Mutating a Minibinder Against an OmpA-like Domain

The target was an OmpA-like domain-containing protein from Romboutsia.

Target sequence: MGKIINQSIASDSYIRIEGHTDSVPMKGYFYKSNWDLSVMRASNVAQILINQAGIKGDKVSATGYGEFRPKADNSTDKGKSLNRRVDILIMNSKFNEVENNKK

Starting binder sequence: MDEIFELAFSISEVFAKLFKKKFKDKEATKFEIEEEGPFRTRYKVRPKKNGPWTLYVDVIGEGKYAFRISFDLDDDGVFDIIDFLKFRNKN

Modelled complex:
């Protein structure tokens, strides 16, 4: 199972992991900011992919966006819940230089 | 395109199995697959029986050659969900 995934990744795929938070400040928490939290979320997911799914690390990148890339309205509880997320973007090598499709 | 789609589902299954294995002794963990059309498949994980869904793995088609998998955290605001995904050192 992990070997099959590694073969596919090695051939022509690239993975970017994007961490996000809602707009609630990180007062009283271990992390100093939503930037730190978002990066940690992305890092933890990357480690899962590498250690548990057998994905090669040279095909993975992890990025945090803090609270500044919301996909929903931070003024509502539902919107904040949707913004507390990690996205995994899987791209073919033919797509690696084009970011024409996002949100 | 089949390769990227297969990879996206394989990644989603890894997370679903990880959550199920992690919480199997709690017996409350549920894993469900929810189809929302040709471009979206959602896997949901519920670590407590009758509790809220705490992780969504969305497999979303993006253009011709890309897929996006999103972890939609439940609105309970528990940072432990993120720590739940944390792994110890690997060296």
């Amino acid at each position: 199972m992990g070997k099959i995934i590694n073969q596919s990744i090695a051939s022509d795929s690239y993975i970017r992991i994007e961490g996000h938070t809602d707009s609630v400040p990180m007062k009283g928490y271990f992390y100093k900011s939503n930037w730190d939290l978002s990066v940690m979320r992305a890092s933890n997911v990357a480690q899962i992919l590498i250690n548990q799914a057998g994905i090669k690390g040279d095909k993975v990148s992890a990025t945090g966006y803090g609270e500044f890339r919301p996909k929903a309205d931070n003024s509502t509880d539902k919107g904040k819940s949707l913004n507390r997320r990690v996205d995994i973007l899987i791209m073919n090598s033919k797509f690696n230089e084009v970011e024409n499709n996002k949100k | 395109m089949d390769e990227i789609f297969e990879l996206a589902f394989s990644i989603s299954e890894v997370f679903a199995k990880l959550f199920k294995k992690k919480f199997k002794d709690k017996e409350a963990t549920k894993f469900e697959i929810e189809e929302e059309g040709p471009f979206r498949t959602r896997y949901k994980v519920r670590p407590k029986k009758n509790g809220p869904w705490t992780l969504y793995v969305d497999v979303i088609g993006e253009g011709k050659y890309a897929f996006r998998i999103s972890f939609d955290l439940d609105d309970d605001g528990v940072f432990d969900i993120i720590d739940f995904l944390k792994f110890r050192n690997k060296n």

All structures and effects described here were computed, and none was measured in an experiment.

The first step combined the binder mutations L7W and K86T, which, according to the structural model, decreased binding. L7, in the first helix, had nestled among the target's I5, I9 and I90, while K86, in the third helix, had rested against the target's N44. The variant could not be placed reliably. Tryptophan may have been too bulky for that hydrophobic site, but either mutation could have been responsible. The starting design remained the incumbent.

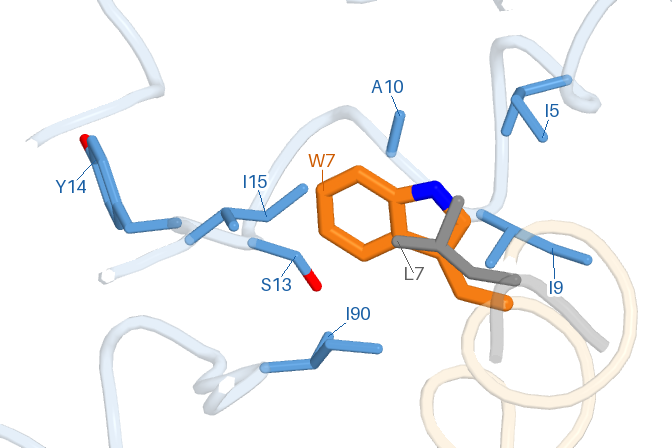
L7W near the target's I5, I9 and I90, with the old side chain gray, the new one orange and target residues blue. Throughout, dashed lines are the polar contacts of just the one model drawn; some don't hold up in repeat predictions, and the text doesn't count them.

F15Y with D75E made for an essentially unchanged binder in the prediction. F15, in the first helix, had lain against the target's V45, I48 and L49, and the loop residue D75 had only grazed the target's R84. The variant's position was uncertain, leaving open how the added hydroxyl and longer acid were accommodated. Neither was kept.

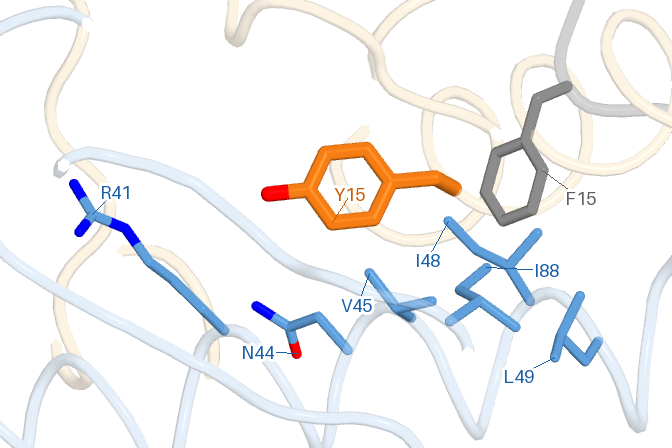
F15Y laid onto the earlier design's pose, near the target's V45, I48 and L49.

With V14A and F79I in place, the target was predicted to be engaged less well than by the incumbent. V14, in the first helix, had contacted the target's A53, and F79, in the second, the target's L37. Both replacements were smaller and may have buried less nonpolar surface, although no dependable structure emerged to show this. The pair was discarded.

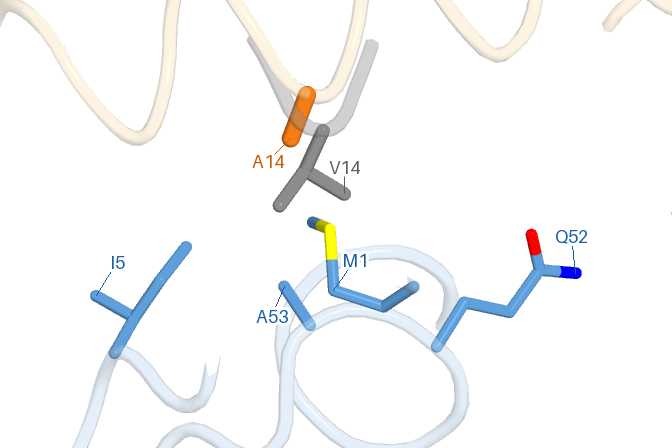
V14A near the target's Q52 and A53.

Together, I69V and F71W decreased the binder's predicted affinity and were rejected. Both positions lay on the fourth strand, which paired with a target strand through backbone hydrogen bonds. I69 had touched the target's I88 and I90, and F71 the target's I88. The new arrangement was unresolved, so a gap left by valine and crowding by tryptophan were both possible explanations.

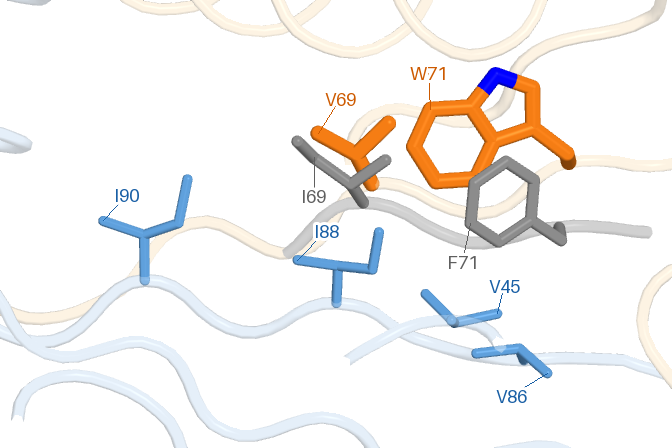
F71W and I69V near the target's V45, V86, I88 and I90.

Under Y65I, the modelled interaction was largely unaffected. Y65, on the fourth strand, had lain against the target's N92 and shared a backbone hydrogen bond with it. The binder shifted, isoleucine met the target's L89 instead, and the binder's R68 lost its salt bridge to the target's E18. Tyrosine appeared dispensable, but the incumbent stood.

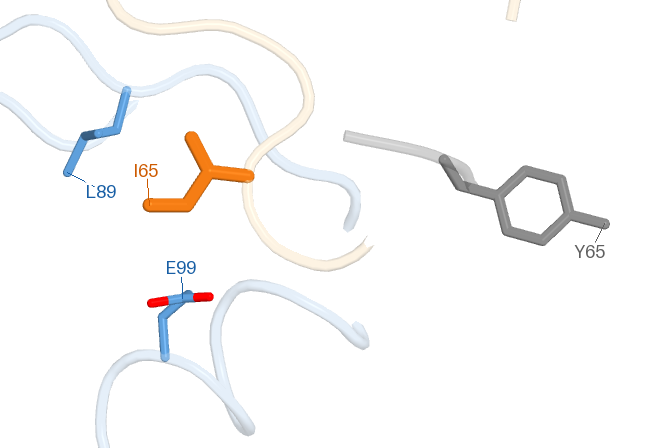
Y65I near the target's L89 and E99, with the old binder laid onto the new pose.

According to the model, F15L with Y65W left binding about the same. The binder moved, and L15 only brushed the target's L49 and I88, giving up the phenylalanine's close fit. W65 retained the contacts with the target's N92 and extended to its K94 and F95. Loss and gain may have cancelled, and neither mutation was adopted.

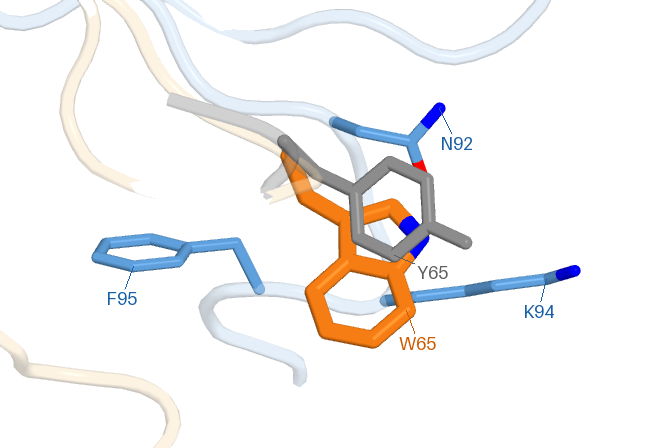
Y65W near the target's N92, K94 and F95.

I4N with F71L made for a better predicted binder, which became the incumbent. In the first helix, I4 had contacted the target's I90 and N92; asparagine stayed against I90 and formed a hydrogen bond to the target's S13. L71 kept the backbone bond to the target's V86 and settled against its V45 and V86, where F71 had leaned on I88. The binder's Y65 meanwhile let go of the target's N92. The new polar contact or a better aliphatic fit could each explain the gain, since neither mutation was tested alone.

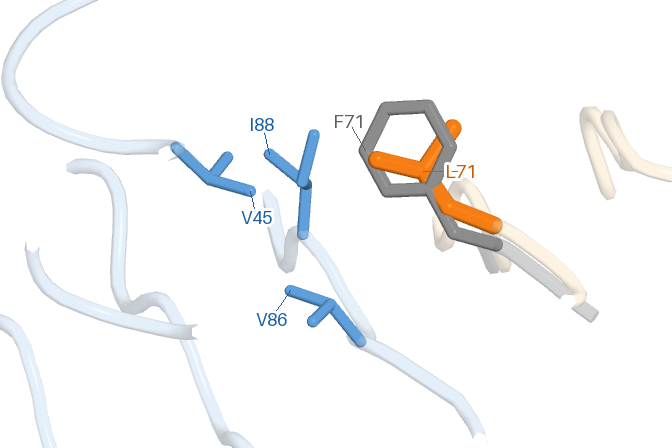
F71L near the target's V45, V86 and I88.

With L71R and K86R in place, the computed engagement was far worse than the incumbent's, and both were dropped. No trustworthy placement was found. Putting a charge where leucine had met the target's V45 and V86 was probably costly. The binder's K86 had by then no lasting target contact, but its replacement could also have contributed.

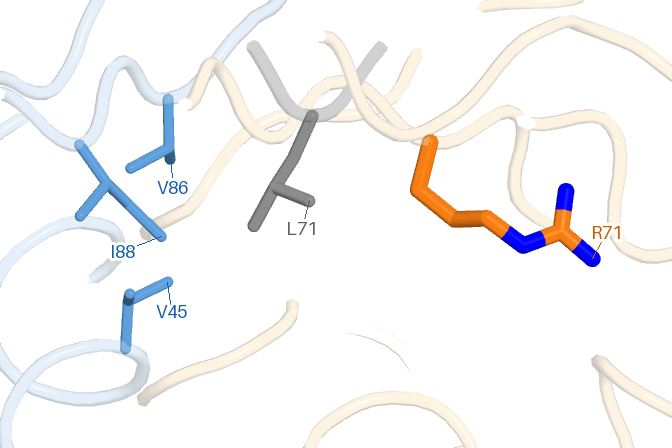
L71R laid onto the earlier design's pose, near the target's V45, V86 and I88.

The D76K change, in the second helix, did not appreciably alter predicted affinity. Neither side chain held a persistent contact, which may explain why reversing the charge was tolerated. The binder did shift, its S10 regaining the target's I5 and its L73 leaving the target's R41 and R84. The incumbent was retained.

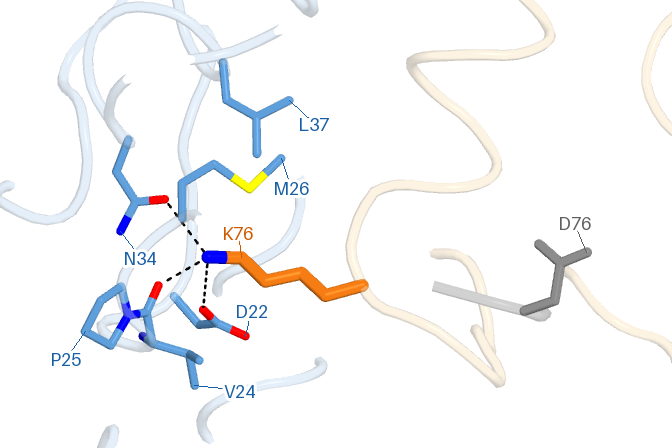
D76K near the target's D22, V24, N34 and L37, with the old binder laid onto the new pose.

Under D72I, on the fourth strand, the predicted interaction was strongly favoured, and this variant became the incumbent. Aspartate had only skimmed the target's R84; isoleucine lightly touched its S81, L82, R84 and R85. Elsewhere, the binder's S10 met the target's I5, its V14 left the target's A53, and its R42 approached the target's like-charged K71. These modest changes did not explain so large a gain. Isoleucine favours strand conformations much more than aspartate does, so it may have steadied the binding strand.

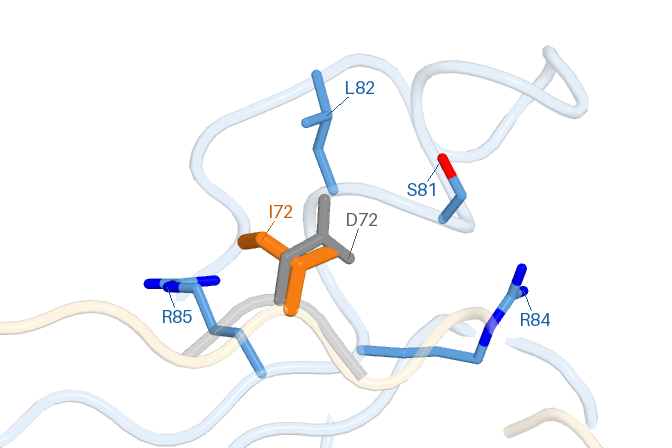
D72I near the target's S81, L82, R84 and R85.

According to the model, L7I with I69V greatly decreased binding, and the pair was rejected. V69 preserved the backbone bond and side-chain contact with the target's I88, but the binder shifted and I7 met the target's S8 instead of its I5, I9 and I90. The binder's N4 lost the target's S13 and I90, and its I11 lost the target's L49. This suggested a displaced first helix, perhaps because position 7 needed leucine's particular shape. I69V, however, had now appeared in two poorer variants and could not be cleared.

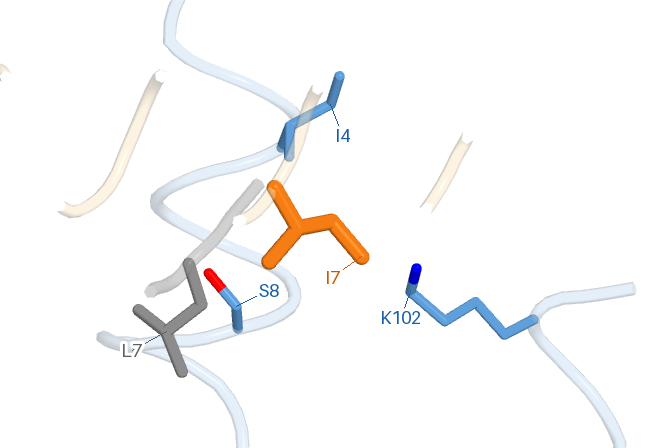
L7I near the target's I4, S8 and K102, with the old binder laid onto the new pose.

F67Y with D74M made for a worse binder in the prediction and was not kept. On the fourth strand, Y67 maintained the backbone bond to the target's I90. In the loop beyond, methionine exchanged D74's salt bridge with the target's R84 for backbone hydrogen bonds to its S81 and R84. The binder's R68 gained salt bridges to the target's E18 and D87, apparently without compensating. The lost charge pair was a plausible cause, though the tyrosine hydroxyl might also have mattered.

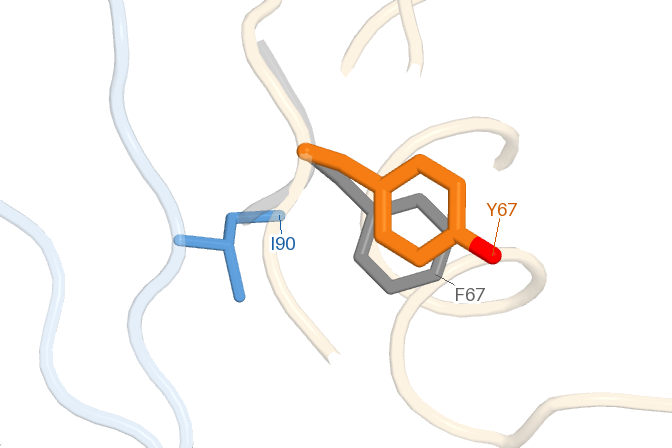
F67Y near the target's I90.

With K86L in place, the target was predicted to be engaged far less well, so lysine stayed. K86 had made no stable contact, and leucine merely grazed the target's N44. Yet the binder shifted, its L7 losing the target's I9 and its S10 the target's I5. Lysine may have supported the binder's shape or orientation indirectly. This single mutation also raised the possibility that K86T and K86R had contributed to the earlier losses.

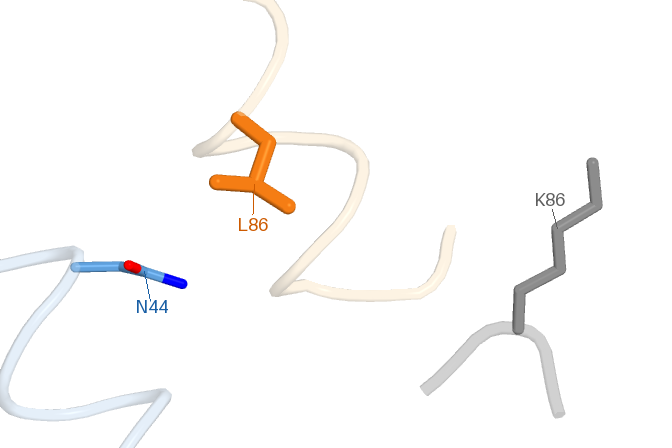
K86L near the target's N44, with the old binder laid onto the new pose.

The loop mutation K90S left the binder's computed affinity essentially unaltered. Lysine had made glancing contact with the target's D22 and R84, and serine made no regular contact at all. Those touches presumably mattered little, and the incumbent stood.

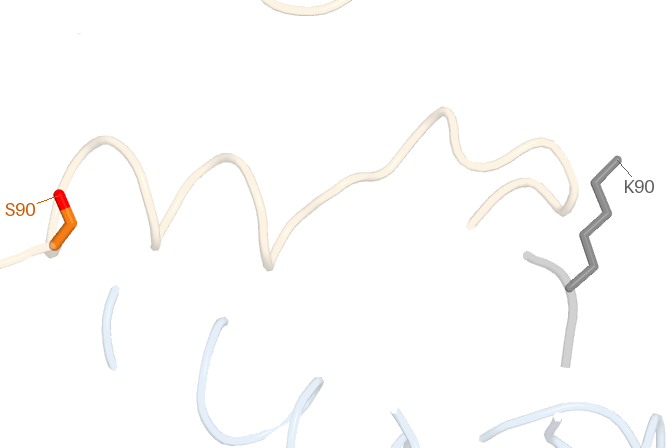
K90S with the old binder laid onto the new pose and no target residue close enough to be drawn.

Under R88K, in the third helix, the modelled interaction was about the same. The charge was conserved and neither residue consistently reached the target, although the binder's S10 lost the target's I5. The mutation was not adopted.

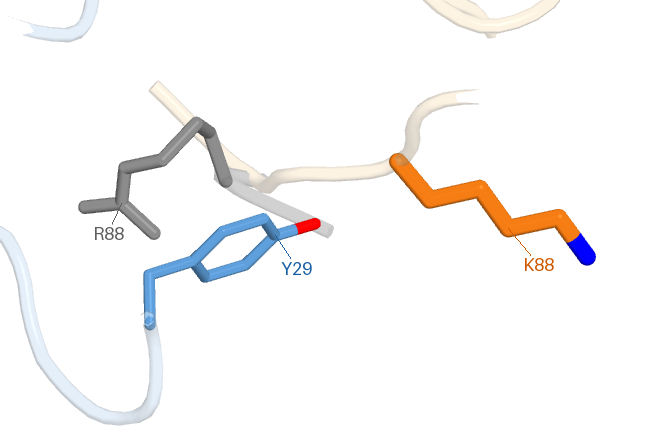
R88K near the target's Y29, with the old binder laid onto the new pose.

According to the model, D2E with K90S left binding practically unaffected, and neither was kept. Neither acid at the start of the first helix engaged the target, and S90 again gave up the lysine's faint contacts. As K90S alone had been neutral, D2E probably was too.

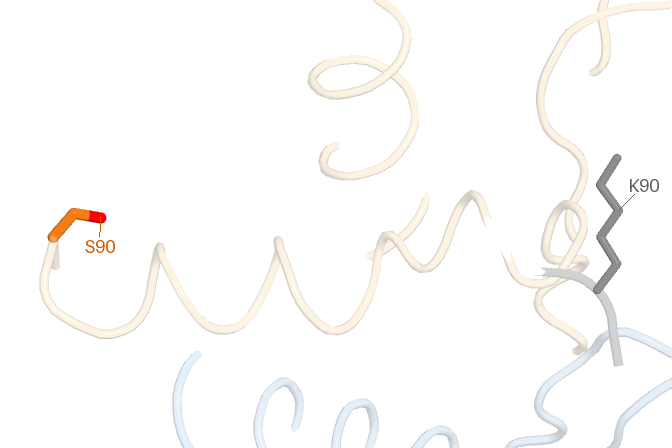
K90S with the old binder laid onto the new pose, where no target residue is near enough to be drawn.

The best design therefore carried I4N, F71L and D72I. It was predicted to bind far better than the starting design, with a confidently modelled interface.

Final binder sequence: MDENFELAFSISEVFAKLFKKKFKDKEATKFEIEEEGPFRTRYKVRPKKNGPWTLYVDVIGEGKYAFRISLILDDDGVFDIIDFLKFRNKN

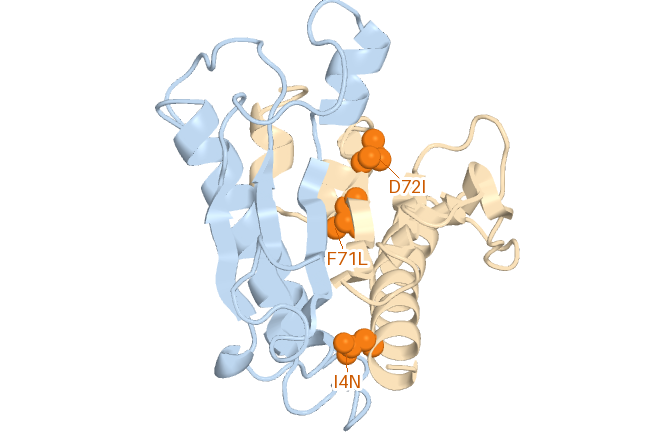
The whole final complex, with the target pale blue, the binder pale orange and the side chains that differ from the start as orange spheres.

The predictions favoured a binder whose backbone at positions 67, 69, 71 and 73 paired with the target's I90, I88, V86 and R84. Along this stretch, the preferred design had isoleucine at 69, leucine at 71 against the target's V45 and I88, strand-forming isoleucine at 72, and aspartate at 74 facing the target's R84. Its first helix supplied a hydrophobic face, with L7 against the target's I5, I9 and I90, and I11, F15 and L18 covering the target's V45, I48 and L49. At the edge, N4 offered a hydrogen bond to the target's S13.

Binder positions 2, 65, 76, 88 and 90 appeared tolerant of the replacements tried. The predictions argued most directly against leucine in place of the binder's K86, despite that lysine's lack of lasting contact. On the weaker evidence of paired mutations, they also disfavoured tryptophan or arginine at 71, tryptophan or isoleucine at 7, smaller side chains at 14, 69 and 79, and loss of the acid at 74.